User: The target is a Mesorhizobium HicB-like antitoxin domain-containing protein: MKNYFALVDKDPDSAFGIRFPDIPGCFSAAGAAEDIVPNAIEALRLWAEDMLVPEPSVRKTIVALPDIRNALANGAQLVSVPLTGGK

The starting design is a 66-residue minibinder: MSVEEEIEKIKEELMKKYSGDEEFDDFIRKAFKKLLELYRAGKMSEDRLIRLAEEAARDYEKIAER

Folding the sequences together gives this model.
Amino acid sequence: MKNYFALVDKDPDSAFGIRFPDIPGCFSAAGAAEDIVPNAIEALRLWAEDMLVPEPSVRKTIVALPDIRNALANGAQLVSVPLTGGK
Amino acid sequence: MSVEEEIEKIKEELMKKYSGDEEFDDFIRKAFKKLLELYRAGKMSEDRLIRLAEEAARDYEKIAER
Repeated sequence: MKNYFALVDKDPDSAFGIRFPDIPGCFSAAGAAEDIVPNAIEALRLWAEDMLVPEPSVRKTIVALPDIRNALANGAQLVSVPLTGGK
Repeated sequence: MSVEEEIEKIKEELMKKYSGDEEFDDFIRKAFKKLLELYRAGKMSEDRLIRLAEEAARDYEKIAER
């Protein structure tokens, strides 16, 4: 089972934003914190149904990216999200 | 300076670089369709939507330029 990191952030007047640095265009949002992980899992699963998914990066690689480091310094979080088999 | 104009500019710049590639065409269609859905649902602010579009473009360029 492969796990992908999702970057999760929240502007004051916005829902949680969820994106996968390894998978351009795979987005989600969550109105409440408890929906973050379920919504991220669903978005990743739906993307994988009809798009090729690149190999996941390890945390060390993700946190070395300048825009990711800046986001984390400003309160964003990384979450490990499993690519589930959609069965 | 509308959110729609900013997003369209980002889309056009990517299309100049990558249009004609089937994987790119699928990416651009799906990503920008999702952006419009989020915009219309009112869940995310206009500034955050522009940042999402910019982040997606940057993410794609990283992969395409490997």

Where do they meet?

Advisor: Binder Ala31, Leu35 and Ala56, on helices 2 and 3, gather around target Phe27. The loop between those helices hydrogen-bonds to target Ser14 and Ala15, while binder Arg48 and Arg51 form salt bridges with target Asp9 and Asp11. All structures and binding effects here are computed, not measured. Residues are the binder's unless I assign them to the target.

User: Classify F27A+I50R as predicted to be affinity-enhancing, affinity-reducing or neutral.

Advisor: Strongly affinity-enhancing in the prediction, so it becomes the working design. On helix 2, binder Phe27 only grazes target Gly25 and Met51, whereas alanine nestles against target Trp47 in a shifted pose. Glu23 gains a hydrogen bond to the backbone of target Leu52. Removing bulk may let the helix settle, though Arg50, without lasting target contact on helix 3, could also contribute.

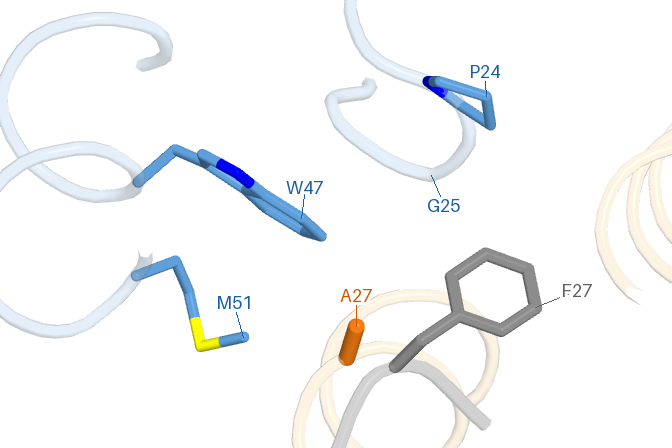
F27A near target Gly25, Trp47 and Met51, with the old side chain gray, the new one orange and target residues blue. Only one of the repeated predictions is pictured each time, with dashes for its possible hydrogen bonds; the text follows the consensus of the predictions, so the two can differ.

User: In the model, does E23R+E55R tighten or loosen the complex?

Advisor: It greatly loosens the modelled complex, leaving no reliable pose. Glu23 gives up the side chain that bonds to target Leu52, and helix 3 acquires a positive charge near target Arg19. Either charge reversal could be responsible.

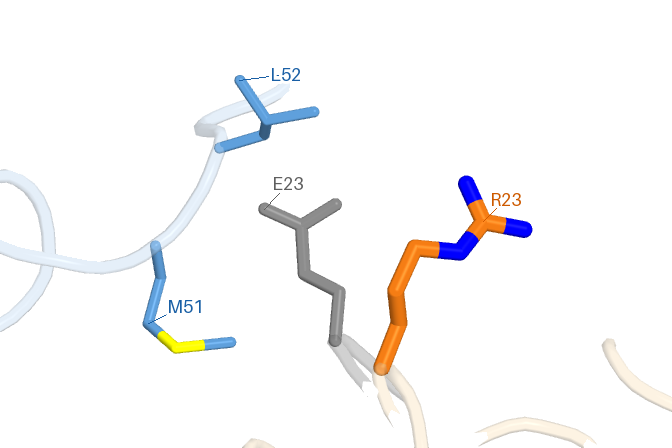
E23R overlaid on the earlier pose, beside target Met51 and Leu52.

User: What is the predicted verdict on K30R+K34L: a help, a hindrance or neither?

Advisor: A major predicted hindrance. On helix 2, Lys30 forms a salt bridge with target Asp50 and bonds to the backbone of target Leu46; arginine merely rests against that leucine. Position 34 moves from target Phe27 to target Ser28 and Ala29 as the pose shifts. The lost polar contacts may outweigh the new packing.

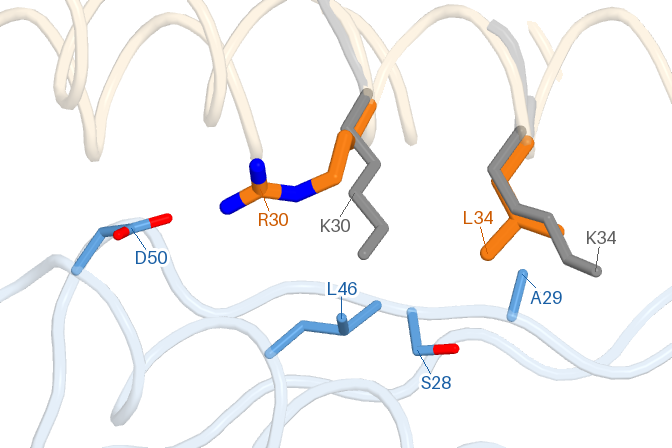
K30R+K34L near target Ser28, Ala29, Leu46 and Asp50, with the old binder overlaid on the new pose.

User: What does S45A+D59E+Y60R do to predicted affinity?

Advisor: It lowers it sharply, and the mutant cannot be placed with confidence. In the working design, loop residue Ser45 bonds to target Ser14, while Asp59 and Tyr60 on helix 3 meet target Pro24. Losing an aromatic ring against proline is one plausible cause.

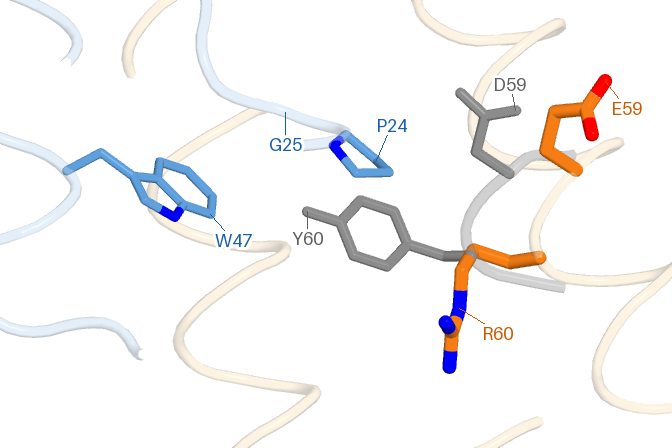
Y60R and D59E overlaid on the earlier pose, near target Pro24, Gly25 and Trp47.

User: Would K30R+A31D be expected to bind better or worse than the working design?

Advisor: Far worse in the prediction, with no dependable pose. Lys30 is again replaced, and Ala31, which lies against target Gly25, becomes charged. Burying a carboxylate in such close quarters is probably costly.

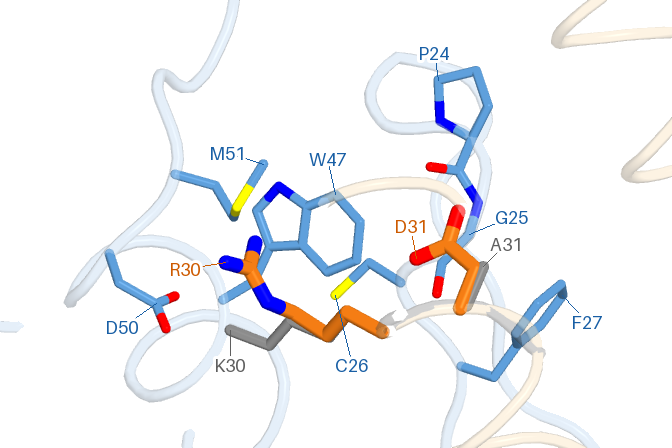
K30R+A31D overlaid on the earlier pose, near target Gly25, Trp47 and Asp50.

User: How would you classify the computed effect of K34Y+L38F+I63V?

Advisor: Strongly affinity-reducing in the model, which finds no convincing arrangement. Lys34 and Leu38 on helix 2 ordinarily cover target Phe27, and two aromatic rings may crowd that strand. Ile63 on helix 3 only brushes target Pro24, but its share is unknown.

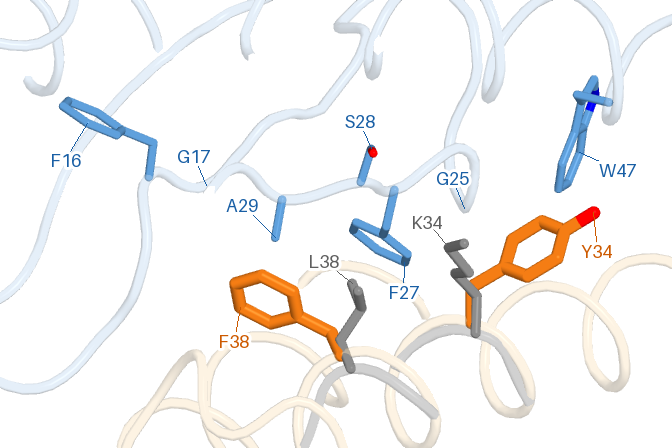
L38F and K34Y overlaid on the earlier pose, near target Phe27, Ser28 and Ala29.

User: Does D26M+D59E tighten or loosen the modelled complex?

Advisor: It tightens it, and both mutations join the working design. Position 26 on helix 2 still lies against target Met51, which may prefer a nonpolar neighbor to aspartate. Glu59 keeps the contact with target Pro24, although it approaches the like charge of target Asp67. Neither mutation can be credited alone.

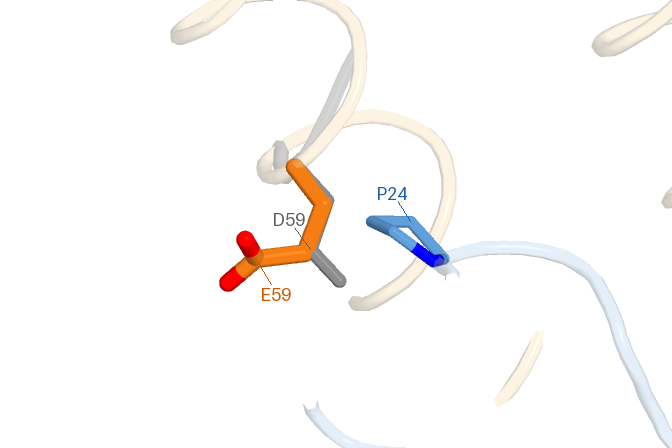
D59E beside target Pro24.

User: Is A31S+S45N+L52S a predicted help or hindrance?

Advisor: A hindrance in the model. Ser31 adds a hydrogen bond to the backbone of target Gly25, and Asn45 adds one to that of target Pro12. Ser52 on helix 3 skims target Phe27. However, packing is lost between Tyr60 and target Pro24 and between Glu23 and target Met51, perhaps offsetting those gains.

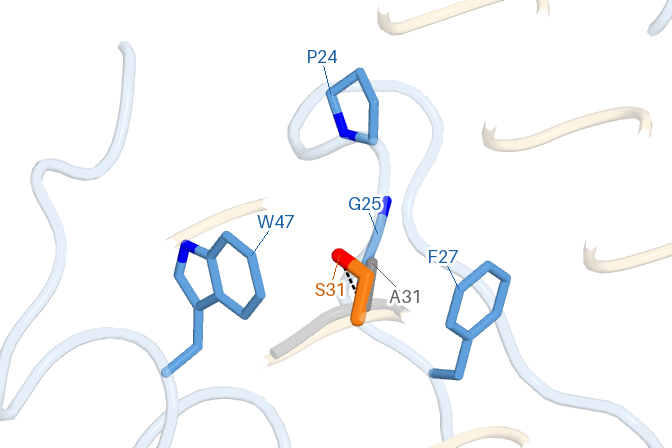
A31S among target Pro24, Gly25, Phe27 and Trp47.

User: What does just A31S+S45N do to computed affinity?

Advisor: It lowers it greatly. Ser31 again bonds to target Gly25, and Asn45 retains the backbone bond to target Ser14, so the contacts do not explain the drop. The previous mutant suffers less, suggesting that L52S helps in this combination.

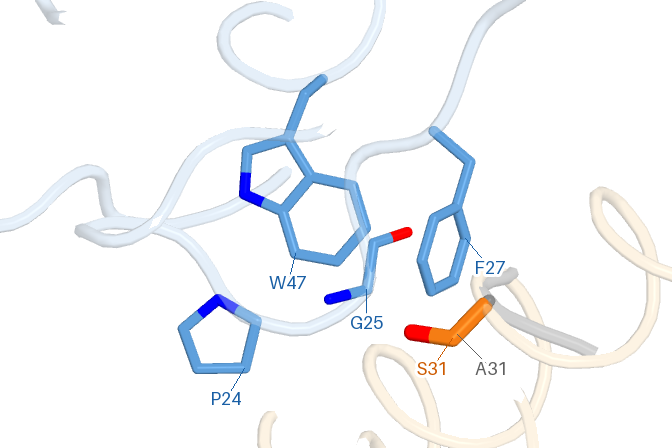
A31S beside target Gly25 and Phe27.

User: Should R51K+Y60H bind better or worse, according to the model?

Advisor: Much worse than the working design, it predicts. On helix 3, lysine fails to keep Arg51's salt bridge with target Asp11, so charge alone may not suffice. Histidine scarcely reaches target Pro24, where tyrosine both packs and hydrogen-bonds to the backbone.

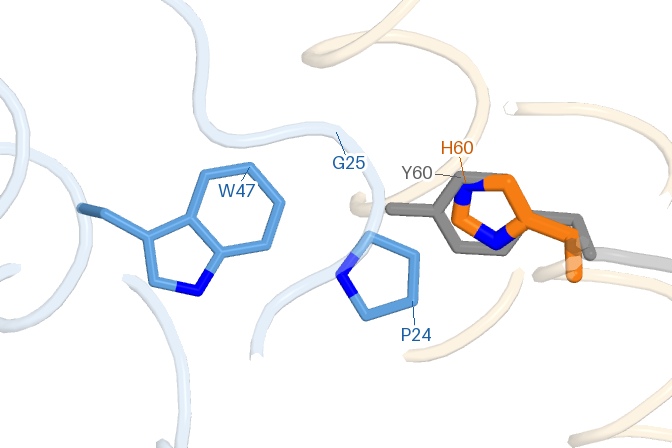
Y60H near target Pro24, Gly25 and Trp47.

User: Classify the predicted effect of A27M+K43L+L52S+Y60F.

Advisor: Affinity-enhancing in the prediction, and all four are carried forward. Met27 stays against target Trp47. In the loop, Leu43 preserves lysine's backbone bond to target Ala15 and its packing with target Ala15 and Ala29. Phe60 keeps touching target Pro24 without tyrosine's hydrogen bond, and Ser52 has no persistent contact. Nonpolar side chains may match these patches better, and Ser45 also gains contacts with target Asp13 and Ser14.

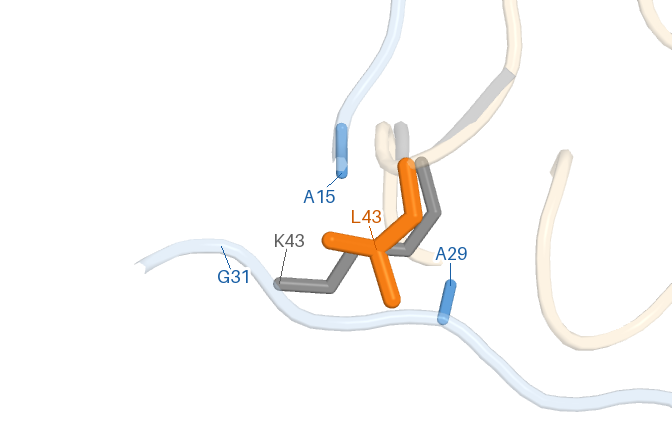
K43L near target Ala15, Ala29 and Gly31.

User: In the model, is the complex tighter or looser with K9R+S45N+I63L?

Advisor: The modelled complex is looser. Asn45 keeps serine's bonds to target Ser14 but loses its packing against target Asp13, and Arg48 slips off target Ser14. Position 63 still meets target Pro24, while position 9 on helix 1 stays out of the interface.

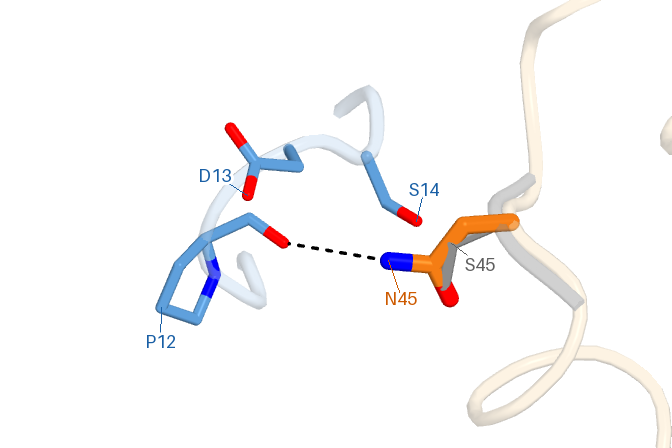
S45N beside target Pro12, Asp13 and Ser14.

User: And your verdict on S45N+I63L alone?

Advisor: Also a predicted hindrance, so the loss does not require K9R. Asn45 now bonds to the backbone of target Asp13, but Leu63 hardly reaches target Pro24, and Arg48 again leaves target Ser14. An added hydrogen bond apparently does not guarantee a gain.

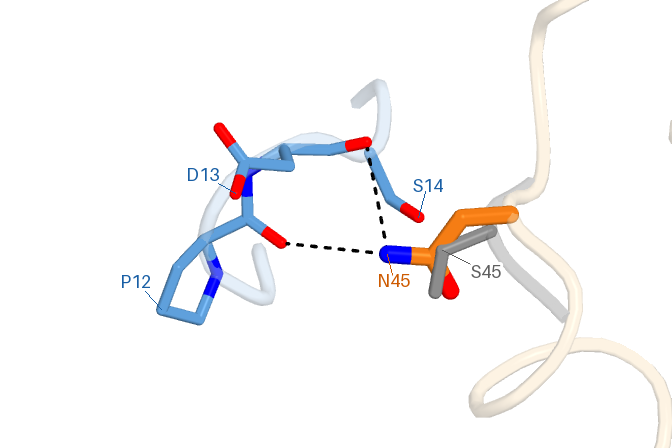
S45N with the target loop from Pro12 to Ser14.

User: What happens to predicted affinity with E23D+A31I+L35M+L43F?

Advisor: It falls steeply. The shorter Asp23 loses the bond to target Leu52. Ile31 and Phe43 reach additional target residues, Phe27 and Gly31 respectively, and Met35 stays on target Phe27. Yet Ala56 and Phe60 lose their packing, suggesting that added bulk pushes helix 3 away.

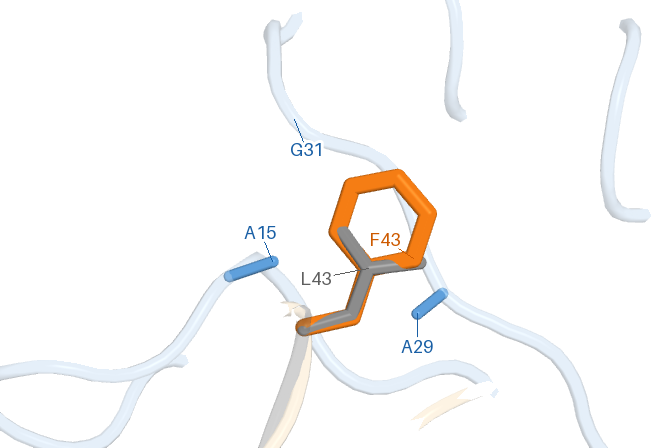
L43F near target Ala15, Ala29 and Gly31.

User: Would A31S+S45N+E55L be expected to bind better or worse?

Advisor: Better in the prediction, making it the working design. Leu55 lies against target Arg19, where glutamate has no stable contact. Ser31 bonds to the backbone of target Gly25 and touches target Trp47, while Asn45 and Lys34 bond to the backbones of target Asp13 and Phe27. Since A31S+S45N fares badly earlier, Leu55 may make the difference, but the surrounding binder has changed too.

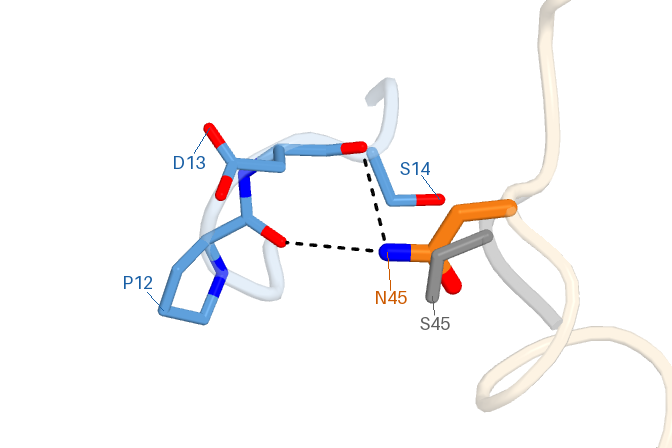
S45N alongside target Pro12, Asp13 and Ser14.

User: Classify I7V+E65A by its computed effect on affinity.

Advisor: Neutral in the model, so the working design stays. Neither position 7 on helix 1 nor position 65 on helix 3 holds onto the target before or after, which probably explains it.

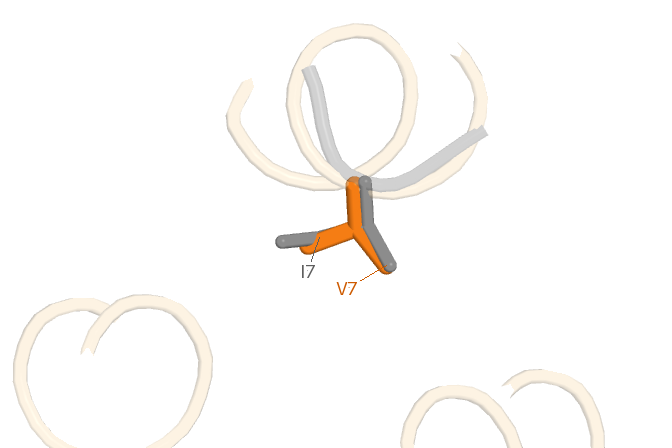
I7V, with no target residue near enough to show.

User: Does K34T+N45D+I63L tighten or loosen the predicted complex?

Advisor: It loosens it considerably. Thr34 touches target Phe27 but lacks lysine's bond to its backbone, while Leu63 remains on target Pro24. Asp45 loses the bonds to target Asp13 and Ser14, and Leu43 loses its bond to target Ala15. The target's acidic loop may repel the new carboxylate.

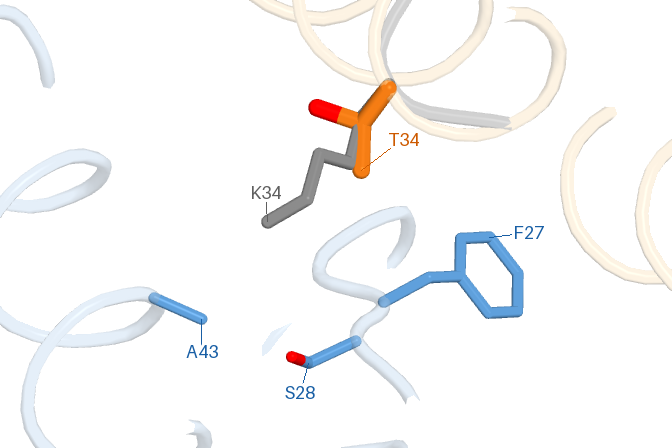
K34T near target Phe27, Ser28 and Ala43.

User: Is M27E+S31A+E59Q a help, a hindrance or neither?

Advisor: A large predicted hindrance. Glu27 keeps methionine's neighbors, target Trp47 and Met51, but its charge probably suits them poorly. Ala31 cannot make serine's bond to target Gly25, and the bonds from Lys34 to target Phe27 and Asn45 to target Asp13 also disappear. Gln59 still meets target Pro24.

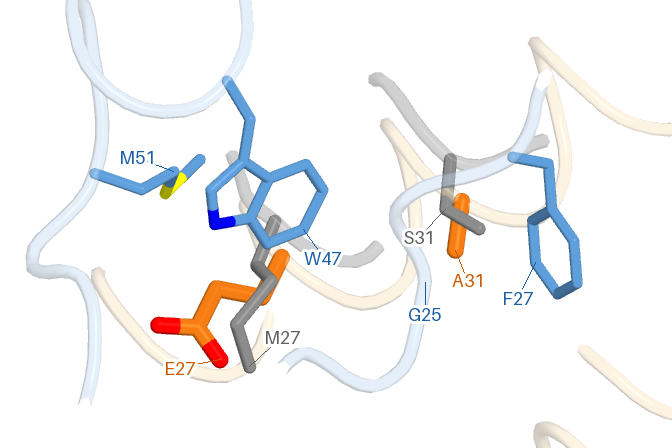
S31A and M27E near target Gly25, Phe27, Trp47 and Met51.

User: What does I7V+S31A+S52L do to expected affinity?

Advisor: It lowers it markedly. Val7 stays outside the interface, and Leu52, like serine, touches target Phe27. The same hydrogen bonds vanish as in the previous mutant. Both contain S31A, suggesting that Ser31 supports this network, although neither isolates it.

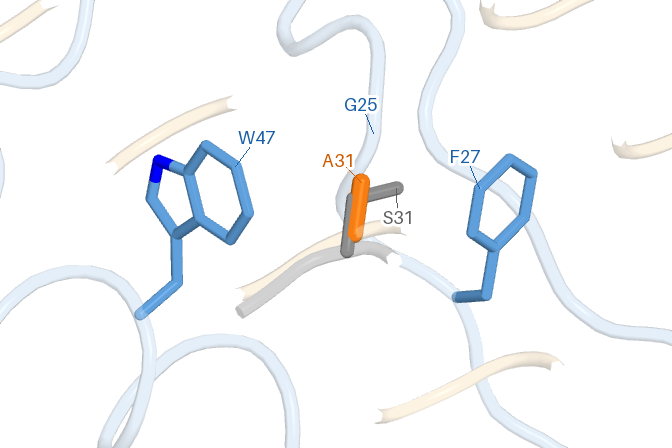
S31A beside target Gly25, Phe27 and Trp47.

User: Which design comes out best overall?

Advisor: The one carrying D26M+F27M+A31S+K43L+S45N+I50R+L52S+E55L+D59E+Y60F relative to the start. It is predicted to bind far better than the starting design, with a confidently modelled interface.

Its sequence is: MSVEEEIEKIKEELMKKYSGDEEFDMMIRKSFKKLLELYRAGLMNEDRLRRSAELAAREFEKIAER

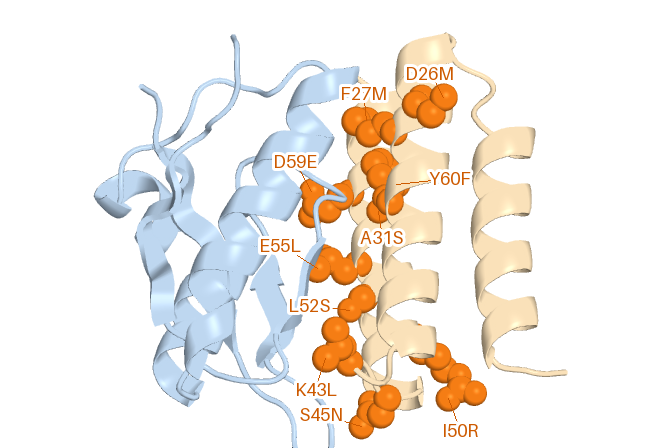
The whole final complex, with the target pale blue, the binder pale orange and side chains that differ from the start as orange spheres.

User: What does this target want from a binder?

Advisor: The predictions favor a closely fitted center, with binder Leu35, Leu38 and the small Ser52 and Ala56 around target Phe27. Against target Trp47, binder position 27 does well with alanine or flexible methionine, while designs with phenylalanine or glutamate there fare worse. Position 31 seems to need a small side chain, with serine favored only in the later setting.

Around that center, they favor hydrogen bonds to the target's backbone from binder Glu23, Ser31, Lys34 and Asn45, and from the main chain of Leu43. Positive side chains meet the target's acids: Lys30 pairs with target Asp50, and Arg48 and Arg51 with the patch at target Asp9 and Asp11. Helix 3 adds packing through Leu55 on target Arg19, Glu59 and Ile63 on target Pro24, and Phe60 on target Gly25.

The predictions disfavor mutants that put bulk or charge at binder position 31, aromatic rings at 34 and 38, or an acid at 45, and those that replace Glu23, Lys30 or Arg51 even with similar residues. These mutations come in groups, so each preference is an inference that may depend on its neighbors.